Q: A lysine on one strand of the head-to-tail stopper protein sits against the CDR3 loop of a nanobody designed to bind it.

The stopper is the target: MRWHRENHTGGAYAAGAYRVHRAEAAALGWVAKGPCVETSHHETKVAAQAECERALNARIDDPNTEVVPGDHLLLRDSGKVGQLAQRLNGDETPADRVVYAIRMPYGKTLCRVRSEFTLIDPYDGVDKPTLVG

The starting binder is: QWQLVESGGGLVQAGGSLRLSCTASGFTVSSVTMGWYRQTAGNEREWVAIILSLGYIAYADSVKGRFTISRDNAKNTVYLQMNSLKPEDTAVYYCTANDQGNDRSDYNYWGQGTPVTVSS

A model of the two together, with the target as the first chain:
């Protein structure tokens, strides 16, 4: 994951579909948000980010996982990486026919079905700080 | 002009191993996304493995644990080590390259392909 600051105070960070922010009561630490996050409150920012990383890795290991806006997607036909912008079909559409709008670098948007891409973390093992424990 | 030359294909018995090589010219393999695809007669090309410029690696589910992509920047070459080969792995294997940050061309660059046959 590659985290970026969402505000000038340093109290909110984002990576793909994931967010960490300071709890309303600062003594309560940090809140992790995103798909498959199991434990929301953590003592430190790094611990909240590690929970988001665990959640994303669990989703990557499931080839049938749902994808959400902000997810990094590898296009199987080209090897290019984009981010999910939105699902274009209603909930009644069969899973193999759902169309997804994928935002590519430089603003181009492509449409793909679920079988045409793979959920990835393109920053896994890159610029990753050393974690304790 | 970007060029990709694959080699290392051939005939092998099931359970055997092959190493494919893809040597690039006109660009540096570490500066772009490199990948391996395969195609059987009458079918679309199927993604096999990819290595992003930053070093992230991903595999198709059908080859995970059996195939390994790597690159040697000094030789400007990408490899596909194929172990525990199955008859279903029989295909023409293609090396590809693309620039993730350049949307002015939707082209992937493709090699000529190297045929792999896995006999039972």
């Amino acid at each position: 994951m590659r985290w970026h600051r969402e505000n000038h105070t340093g109290g909110a960070y984002a990576a793909g579909a994931y967010r960490v922010h300071r709890a309303e009561a600062a003594a309560l630490g940090w809140v992790a948000k995103g798909p498959c996050v199991e434990t929301s409150h953590h003592e430190t920012k790094v611990a909240a980010q590690a929970e988001c990383e665990r959640a994303l890795n669990a989703r990557i290991d499931d080839p049938n996982t749902e994808v959400v806006p902000g997810d990094h997607l590898l296009l199987r036909d080209s090897g290019k990486v984009g981010q999910l912008a939105q699902r274009l079909n209603g909930d009644e559409t069969p899973a193999d026919r759902v169309v997804y709008a994928i935002r590519m670098p430089y603003g181009k948007t492509l449409c793909r079905v679920r079988s045409e891409f793979t959920l990835i973390d393109p920053y896994d093992g890159v610029d990753k700080p050393t974690l304790v424990g | 002009q970007w060029q990709l030359v694959e080699s290392g294909g051939g005939l092998v018995q099931a359970g055997g191993s092959l190493r494919l090589s893809c040597t690039a010219s006109g660009f540096t393999v570490s500066s772009v996304t490199m990948g391996w695809y395969r195609q059987t007669a009458g079918n679309e090309r199927e993604w096999v493995a990819i290595i992003l410029s930053l070093g992230y690696i991903a595999y198709a589910d059908s080859v995970k644990g059996r195939f390994t992509i790597s690159r040697d920047n000094a030789k400007n070459t990408v490899y596909l080590q194929m172990n525990s080969l199955k008859p279903e792995d029989t295909a023409v294997y293609y090396c590809t390259a693309n620039d993730q940050g350049n949307d002015r061309s939707d082209y992937n660059y493709w090699g000529q392909g190297t045929p792999v046959t896995v006999s039972s």

What surrounds that lysine?

A: It is target Lys80, numbering each chain sequentially rather than by an antibody scheme. The binder's framework and CDR3 hydrogen-bond to the target backbone around it, while CDR2 reaches a target loop running from Ile120 to Val126. All structures and binding effects here come from computation, not measurement.

Q: In the binder, CDR2's Ile50 touches target Leu74 and Gly79, and the backbone of CDR3's Gly101 hydrogen-bonds to target Tyr106. Any binding benefit from Ile50→Leu + Gly101→Tyr?

A: Yes, a predicted benefit, so this design becomes the baseline for further mutations. Leu50 keeps the same neighbours, Tyr101 trades the hydrogen bond for contact with target Pro105, and binder Asn108 loses its bond to target Ser78. An aromatic ring against proline may help, but neither mutation is tested alone.

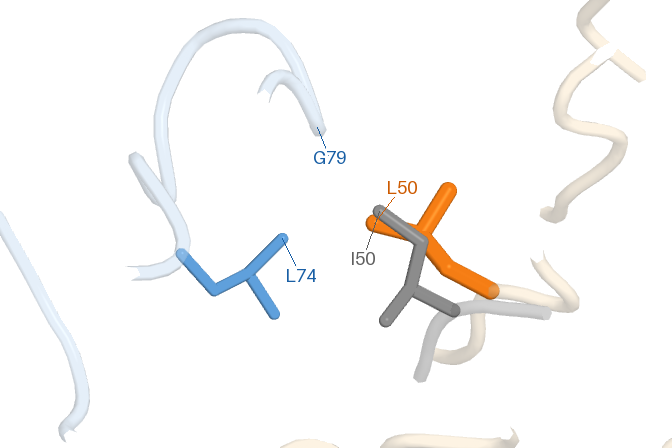
Ile50→Leu beside target Leu74 and Gly79, with the old side chain gray, the new one orange and target residues blue. Only one of the repeated predictions is pictured each time, with dashes for its possible hydrogen bonds; the text follows the consensus of the predictions, so the two can differ.

Q: Binder Tyr56 in CDR2 lies along target Ile120, Asp121, Pro122 and Asp124, and Leu50 meets target Leu74 and Gly79. Tell me what Leu50→Ile + Tyr56→Pro does to affinity.

A: It raises predicted affinity, and both mutations carry forward. Position 50 keeps its contacts, Pro56 rests against target Pro122, Tyr123, Asp124 and Val126, and binder Leu52 gains target Ile120. Proline's rigid ring may shape CDR2 to this loop, though the restored isoleucine could contribute.

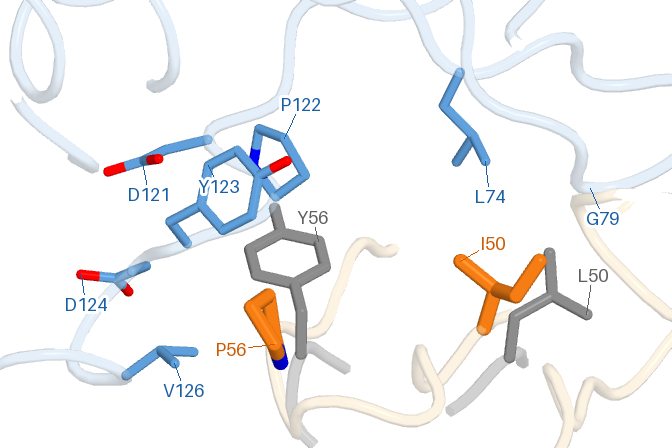
Leu50→Ile + Tyr56→Pro, with target Leu74, Gly79 and the loop around Pro122.

Q: With Pro56 against that target loop, would you expect Pro56→Leu to destabilise the complex?

A: Yes, the complex is likely greatly destabilised, so proline stays. No reliable binding arrangement emerges. Leucine is also nonpolar, which suggests that proline's compactness or backbone constraint is what counts.

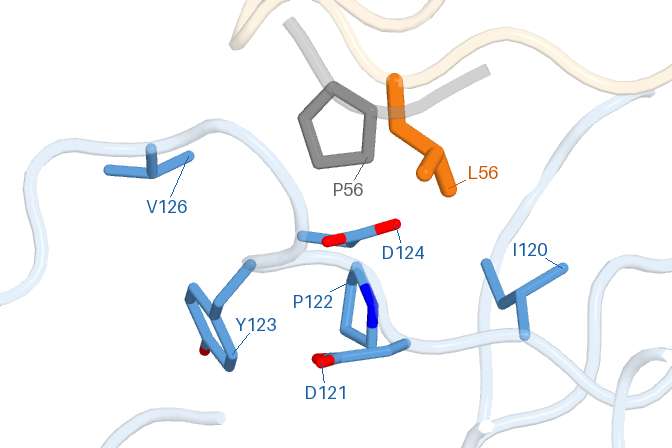
Pro56→Leu beside the target loop from Ile120 to Val126.

Q: Binder Asp103 in CDR3 touches target Tyr106 and forms a salt bridge with target Lys108. Is Asp103→Trp favourable?

A: No, it is predicted to be strongly unfavourable. The binder cannot be placed with confidence. Tryptophan removes the negative charge and may be too bulky here.

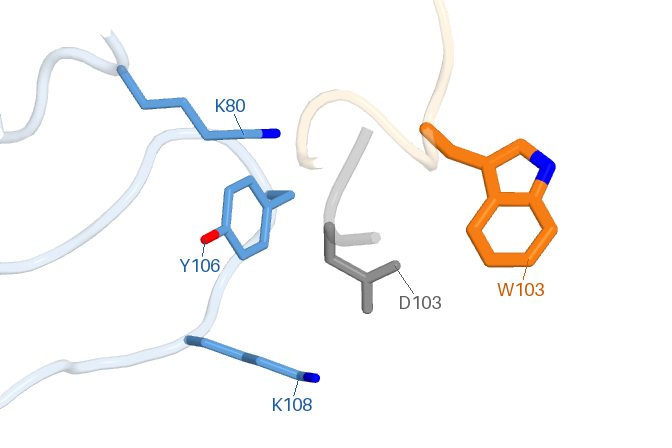
Asp103→Trp laid onto the baseline pose, near target Lys80, Tyr106 and Lys108.

Q: Binder Asn98, early in CDR3, hydrogen-bonds to the backbone of target Ser78. If the baseline acquires Asn98→Tyr, which way does binding move?

A: Sharply downward, in the prediction. The binder shifts, Tyr98 meets target Leu110, and hydrogen bonds to target Ser78, Gly79 and Lys80 are lost. The ring probably cannot fit where the short amide does.

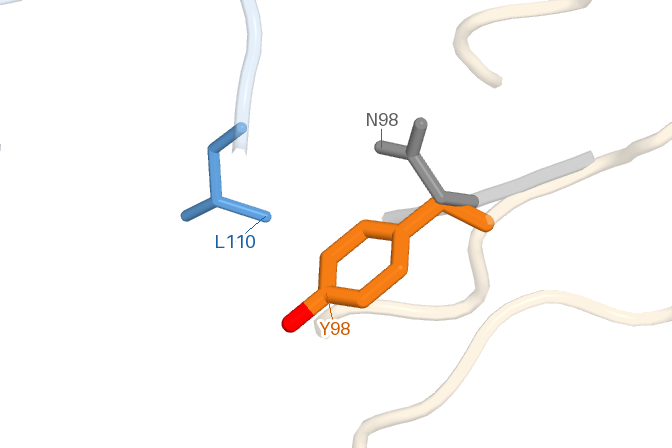
Asn98→Tyr beside target Leu110, with the old binder laid onto the new pose.

Q: In CDR3, Gln100 touches target Lys80 and hydrogen-bonds to the target backbone at Gly79 and Val81, while binder Asn102's backbone bonds to that lysine. Does Gln100→Tyr + Asn102→Asp impair binding?

A: Yes, predicted binding is severely impaired, and no convincing complex forms. Losing an amide that pairs with the target strand is a plausible cause, but the two mutations cannot be separated.

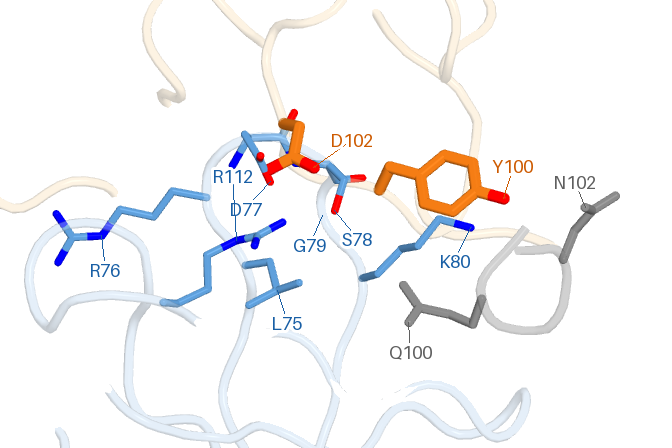
Gln100→Tyr + Asn102→Asp laid onto the baseline pose, near target Leu75 through Lys80 and Arg112.

Q: Binder Arg104 in CDR3 only grazes target Lys80. Any benefit from Arg104→Pro?

A: None. It is a major predicted liability, leaving the binder's placement uncertain. So slight a contact does not explain this, but proline may force CDR3 out of shape.

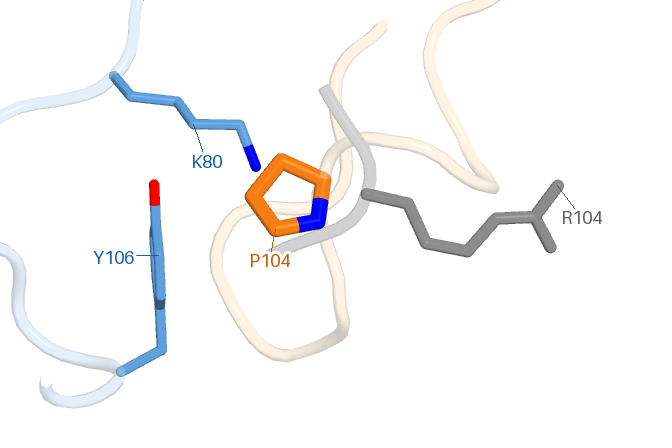
Arg104→Pro laid onto the baseline pose, near target Lys80 and Tyr106.

Q: Binder Leu54 in CDR2 leans on target Tyr123, and binder Tyr101 on target Pro105. What does Leu54→Ser + Tyr101→Arg do to affinity?

A: It lowers computed affinity, so the baseline stands. The binder docks differently, with Ser54 just reaching target Glu116 and Arg101 finding no lasting partner. Losing either nonpolar contact could be responsible.

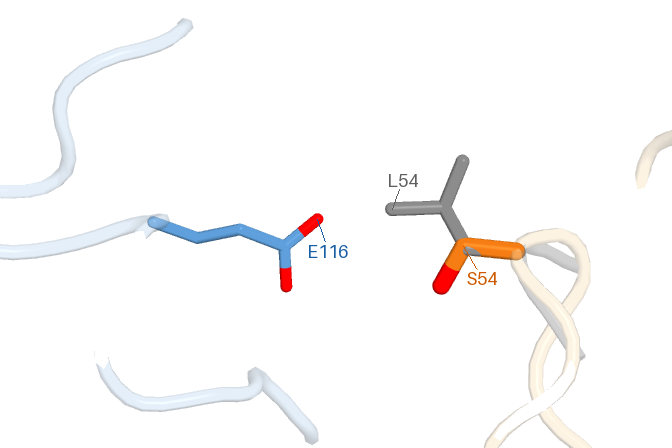
Leu54→Ser beside target Glu116, with the old binder laid onto the new pose.

Q: Binder Tyr107 in CDR3 has no consistent contact with the target. Would you expect Tyr107→Ser to destabilise the complex?

A: No, it is predicted to stabilise it, and Ser107 joins the baseline. Serine merely brushes target Lys80, but nearby contacts rearrange: binder Asn98 meets that lysine and binder Gln100 meets target Val81, while hydrogen bonds to target Gly79 and Lys80 drop out. A smaller side chain may let CDR3 settle better.

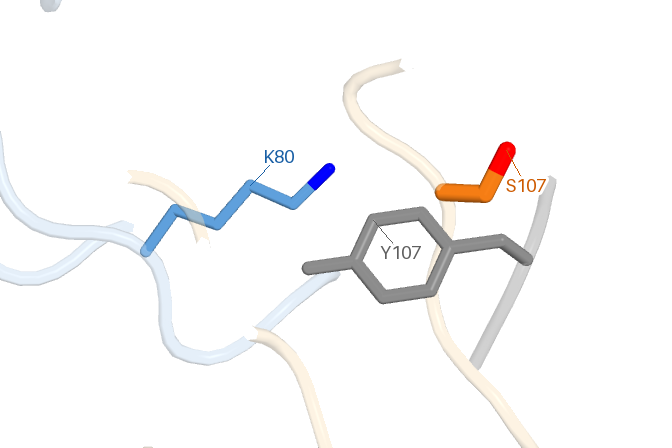
Tyr107→Ser beside target Lys80.

Q: Binder Ile50 still covers target Leu74 and Gly79. Could you say whether Ile50→Lys is favourable?

A: It is highly unfavourable in the model, with no dependable docking. Lysine would probably bury an unpaired charge in a patch that accepts nonpolar isoleucine or leucine.

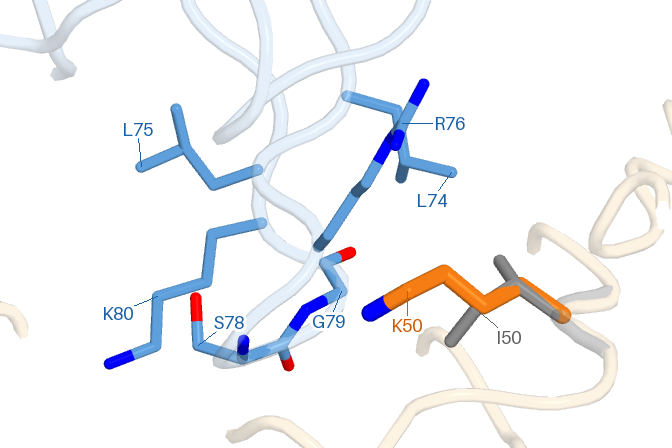
Ile50→Lys laid onto the baseline pose, near target Leu74, Arg76, Gly79 and Lys80.

Q: Binder Gln100 now touches target Lys80, Val81 and Pro105, bonding to the valine's backbone, and binder Arg104 lies against target Tyr106. With Gln100→Asp + Arg104→Gly, where does binding go?

A: Far downward, by prediction, and no clear binding mode remains. Aspartate may be too short to reach the strand and cannot donate a hydrogen bond as glutamine does. Glycine may also loosen the loop.

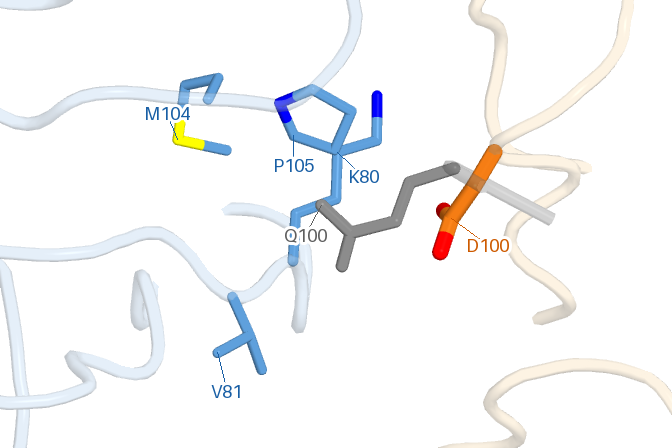
Gln100→Asp laid onto the baseline pose, near target Lys80, Val81, Met104 and Pro105.

Q: Binder Tyr101 touches target Pro105 and bonds through its backbone to target Tyr106, which binder Arg104 also contacts. Does Tyr101→Asp + Arg104→Ser impair binding?

A: No, predicted binding is about the same, and the baseline is kept. Asp101 touches and hydrogen-bonds to target Tyr106, Ser104 skims target Lys80 and Lys108, and binder Asp103 gains contacts with target Met104 and Tyr106. These may offset the packing lost at target Val81 and Pro105.

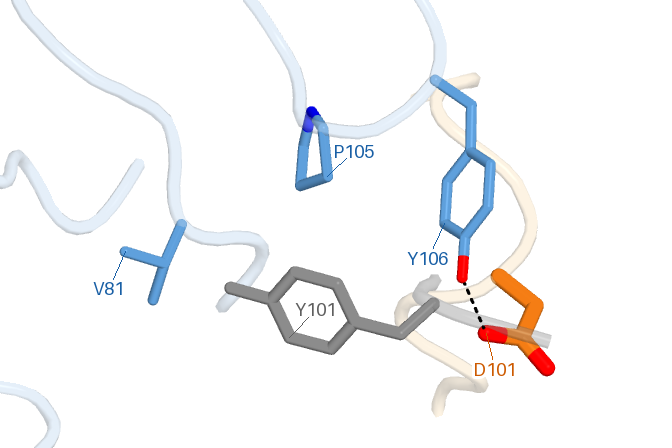
Tyr101→Asp beside target Val81, Pro105 and Tyr106.

Q: Binder Pro56 meets target Pro122, Tyr123 and Asp124, while binder Asn98 bonds to target Ser78 and touches target Lys80. Any benefit from Pro56→Phe + Asn98→Lys?

A: None. The design is predicted to be far worse and yields no trustworthy pose. Both positions also fare badly with other large replacements, so either mutation could be the cause.

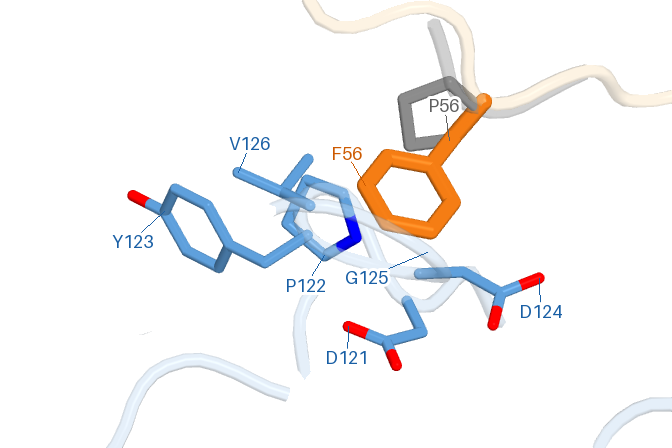
Pro56→Phe laid onto the baseline pose, beside target Asp121 through Val126.

Q: Binder Ser107 lightly contacts target Lys80. Tell me what Ser107→Glu does to affinity.

A: It lowers modelled affinity. Glutamate finds no stable partner despite the nearby lysine, and binder Gln100 loses target Pro105 while regaining its bond to target Gly79. Since serine also beats tyrosine, small size seems to matter here.

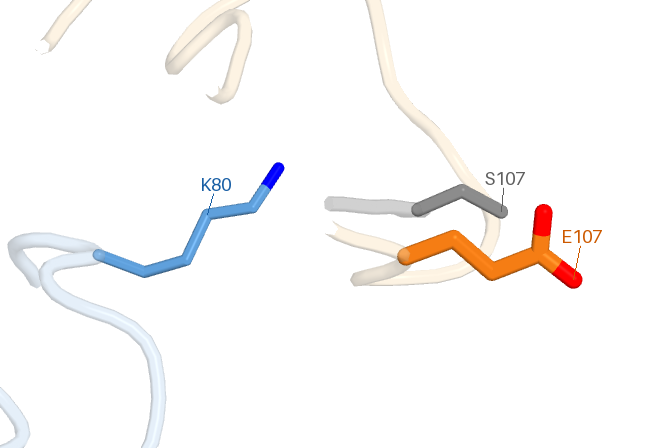
Ser107→Glu beside target Lys80.

Q: Binder Asp106 in CDR3 forms salt bridges with target Lys80 and Lys108, and its backbone bonds to the former. Would you expect Asp106→Ser to destabilise the complex?

A: Yes, the complex is expected to be less stable, so aspartate stays. Ser106 holds no persistent target contact, and the lost charge pairing is the likely reason.

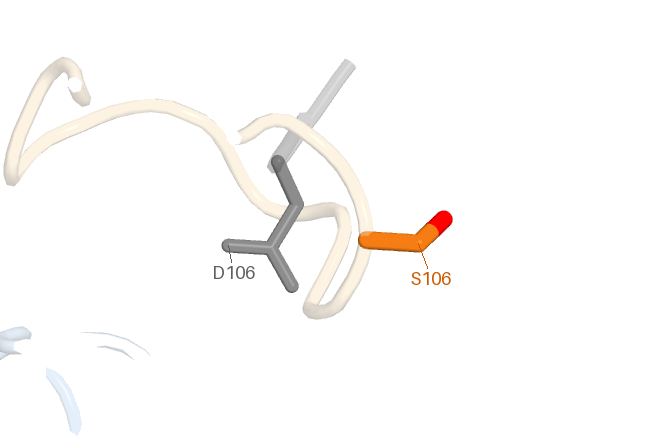
Asp106→Ser with the old binder laid onto the new pose and no target residue close enough to draw.

Q: Binder Pro56 sits against target Pro122, Tyr123 and Asp124. Is Pro56→Leu favourable now that the baseline carries Ser107?

A: No, it is again predicted to be strongly unfavourable. This time Leu56 contacts target Ile120, Asp121, Pro122 and Asp124, as the starting tyrosine does, and binder Leu52 loses target Ile120. Larger side chains may keep CDR2 from seating as it does with proline.

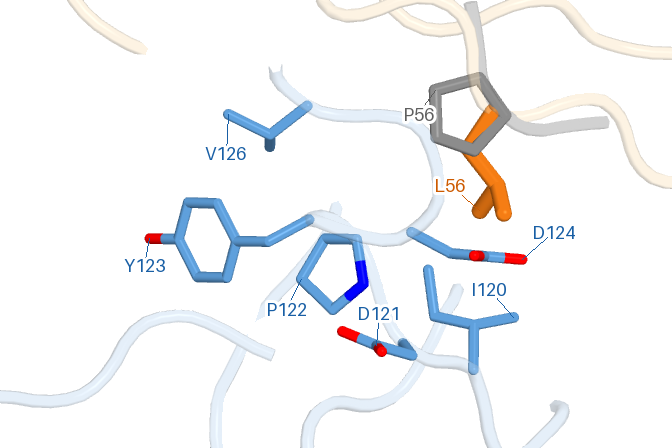
Pro56→Leu with target Ile120 through Asp124 and Val126.

Q: Which design ranks highest overall?

A: The one carrying Tyr56→Pro + Gly101→Tyr + Tyr107→Ser, which has a confidently modelled interface and is predicted to bind far better than the start.

Its sequence is: QWQLVESGGGLVQAGGSLRLSCTASGFTVSSVTMGWYRQTAGNEREWVAIILSLGPIAYADSVKGRFTISRDNAKNTVYLQMNSLKPEDTAVYYCTANDQYNDRSDSNYWGQGTPVTVSS

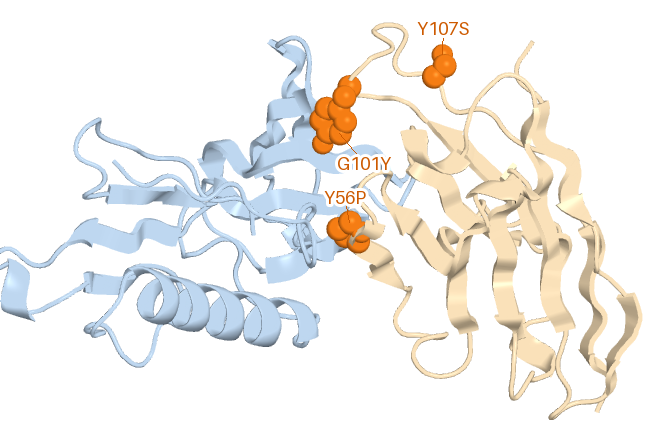
The whole final complex, with the target pale blue, the binder pale orange and side chains that differ from the start as orange spheres.

Q: So what does this target want from a binder?

A: The predictions favor polar contacts around target Lys80, flanked by nonpolar ones. In CDR3, that means amides at 98, 100 and 108 to meet the target backbone at Ser78 and Val81, aspartate at 106 for target Lys80 and Lys108, and a small residue at 107. In CDR2, they favor a nonpolar side chain at 50 against target Leu74, with leucines at 52 and 54 and proline at 56 along the target's Pro122 loop. Binder Tyr37 and Trp47 add framework contacts around target Arg76, though they, like binder Leu52 and Asn108, are never varied.

Binder positions 101 and 104 allow some latitude, accepting aspartate and serine together. The predictions argue against lysine at 50, bulkier residues at 56, 98 or 103, proline at 104 and removing the charge at 106, and, less cleanly, against replacing Gln100.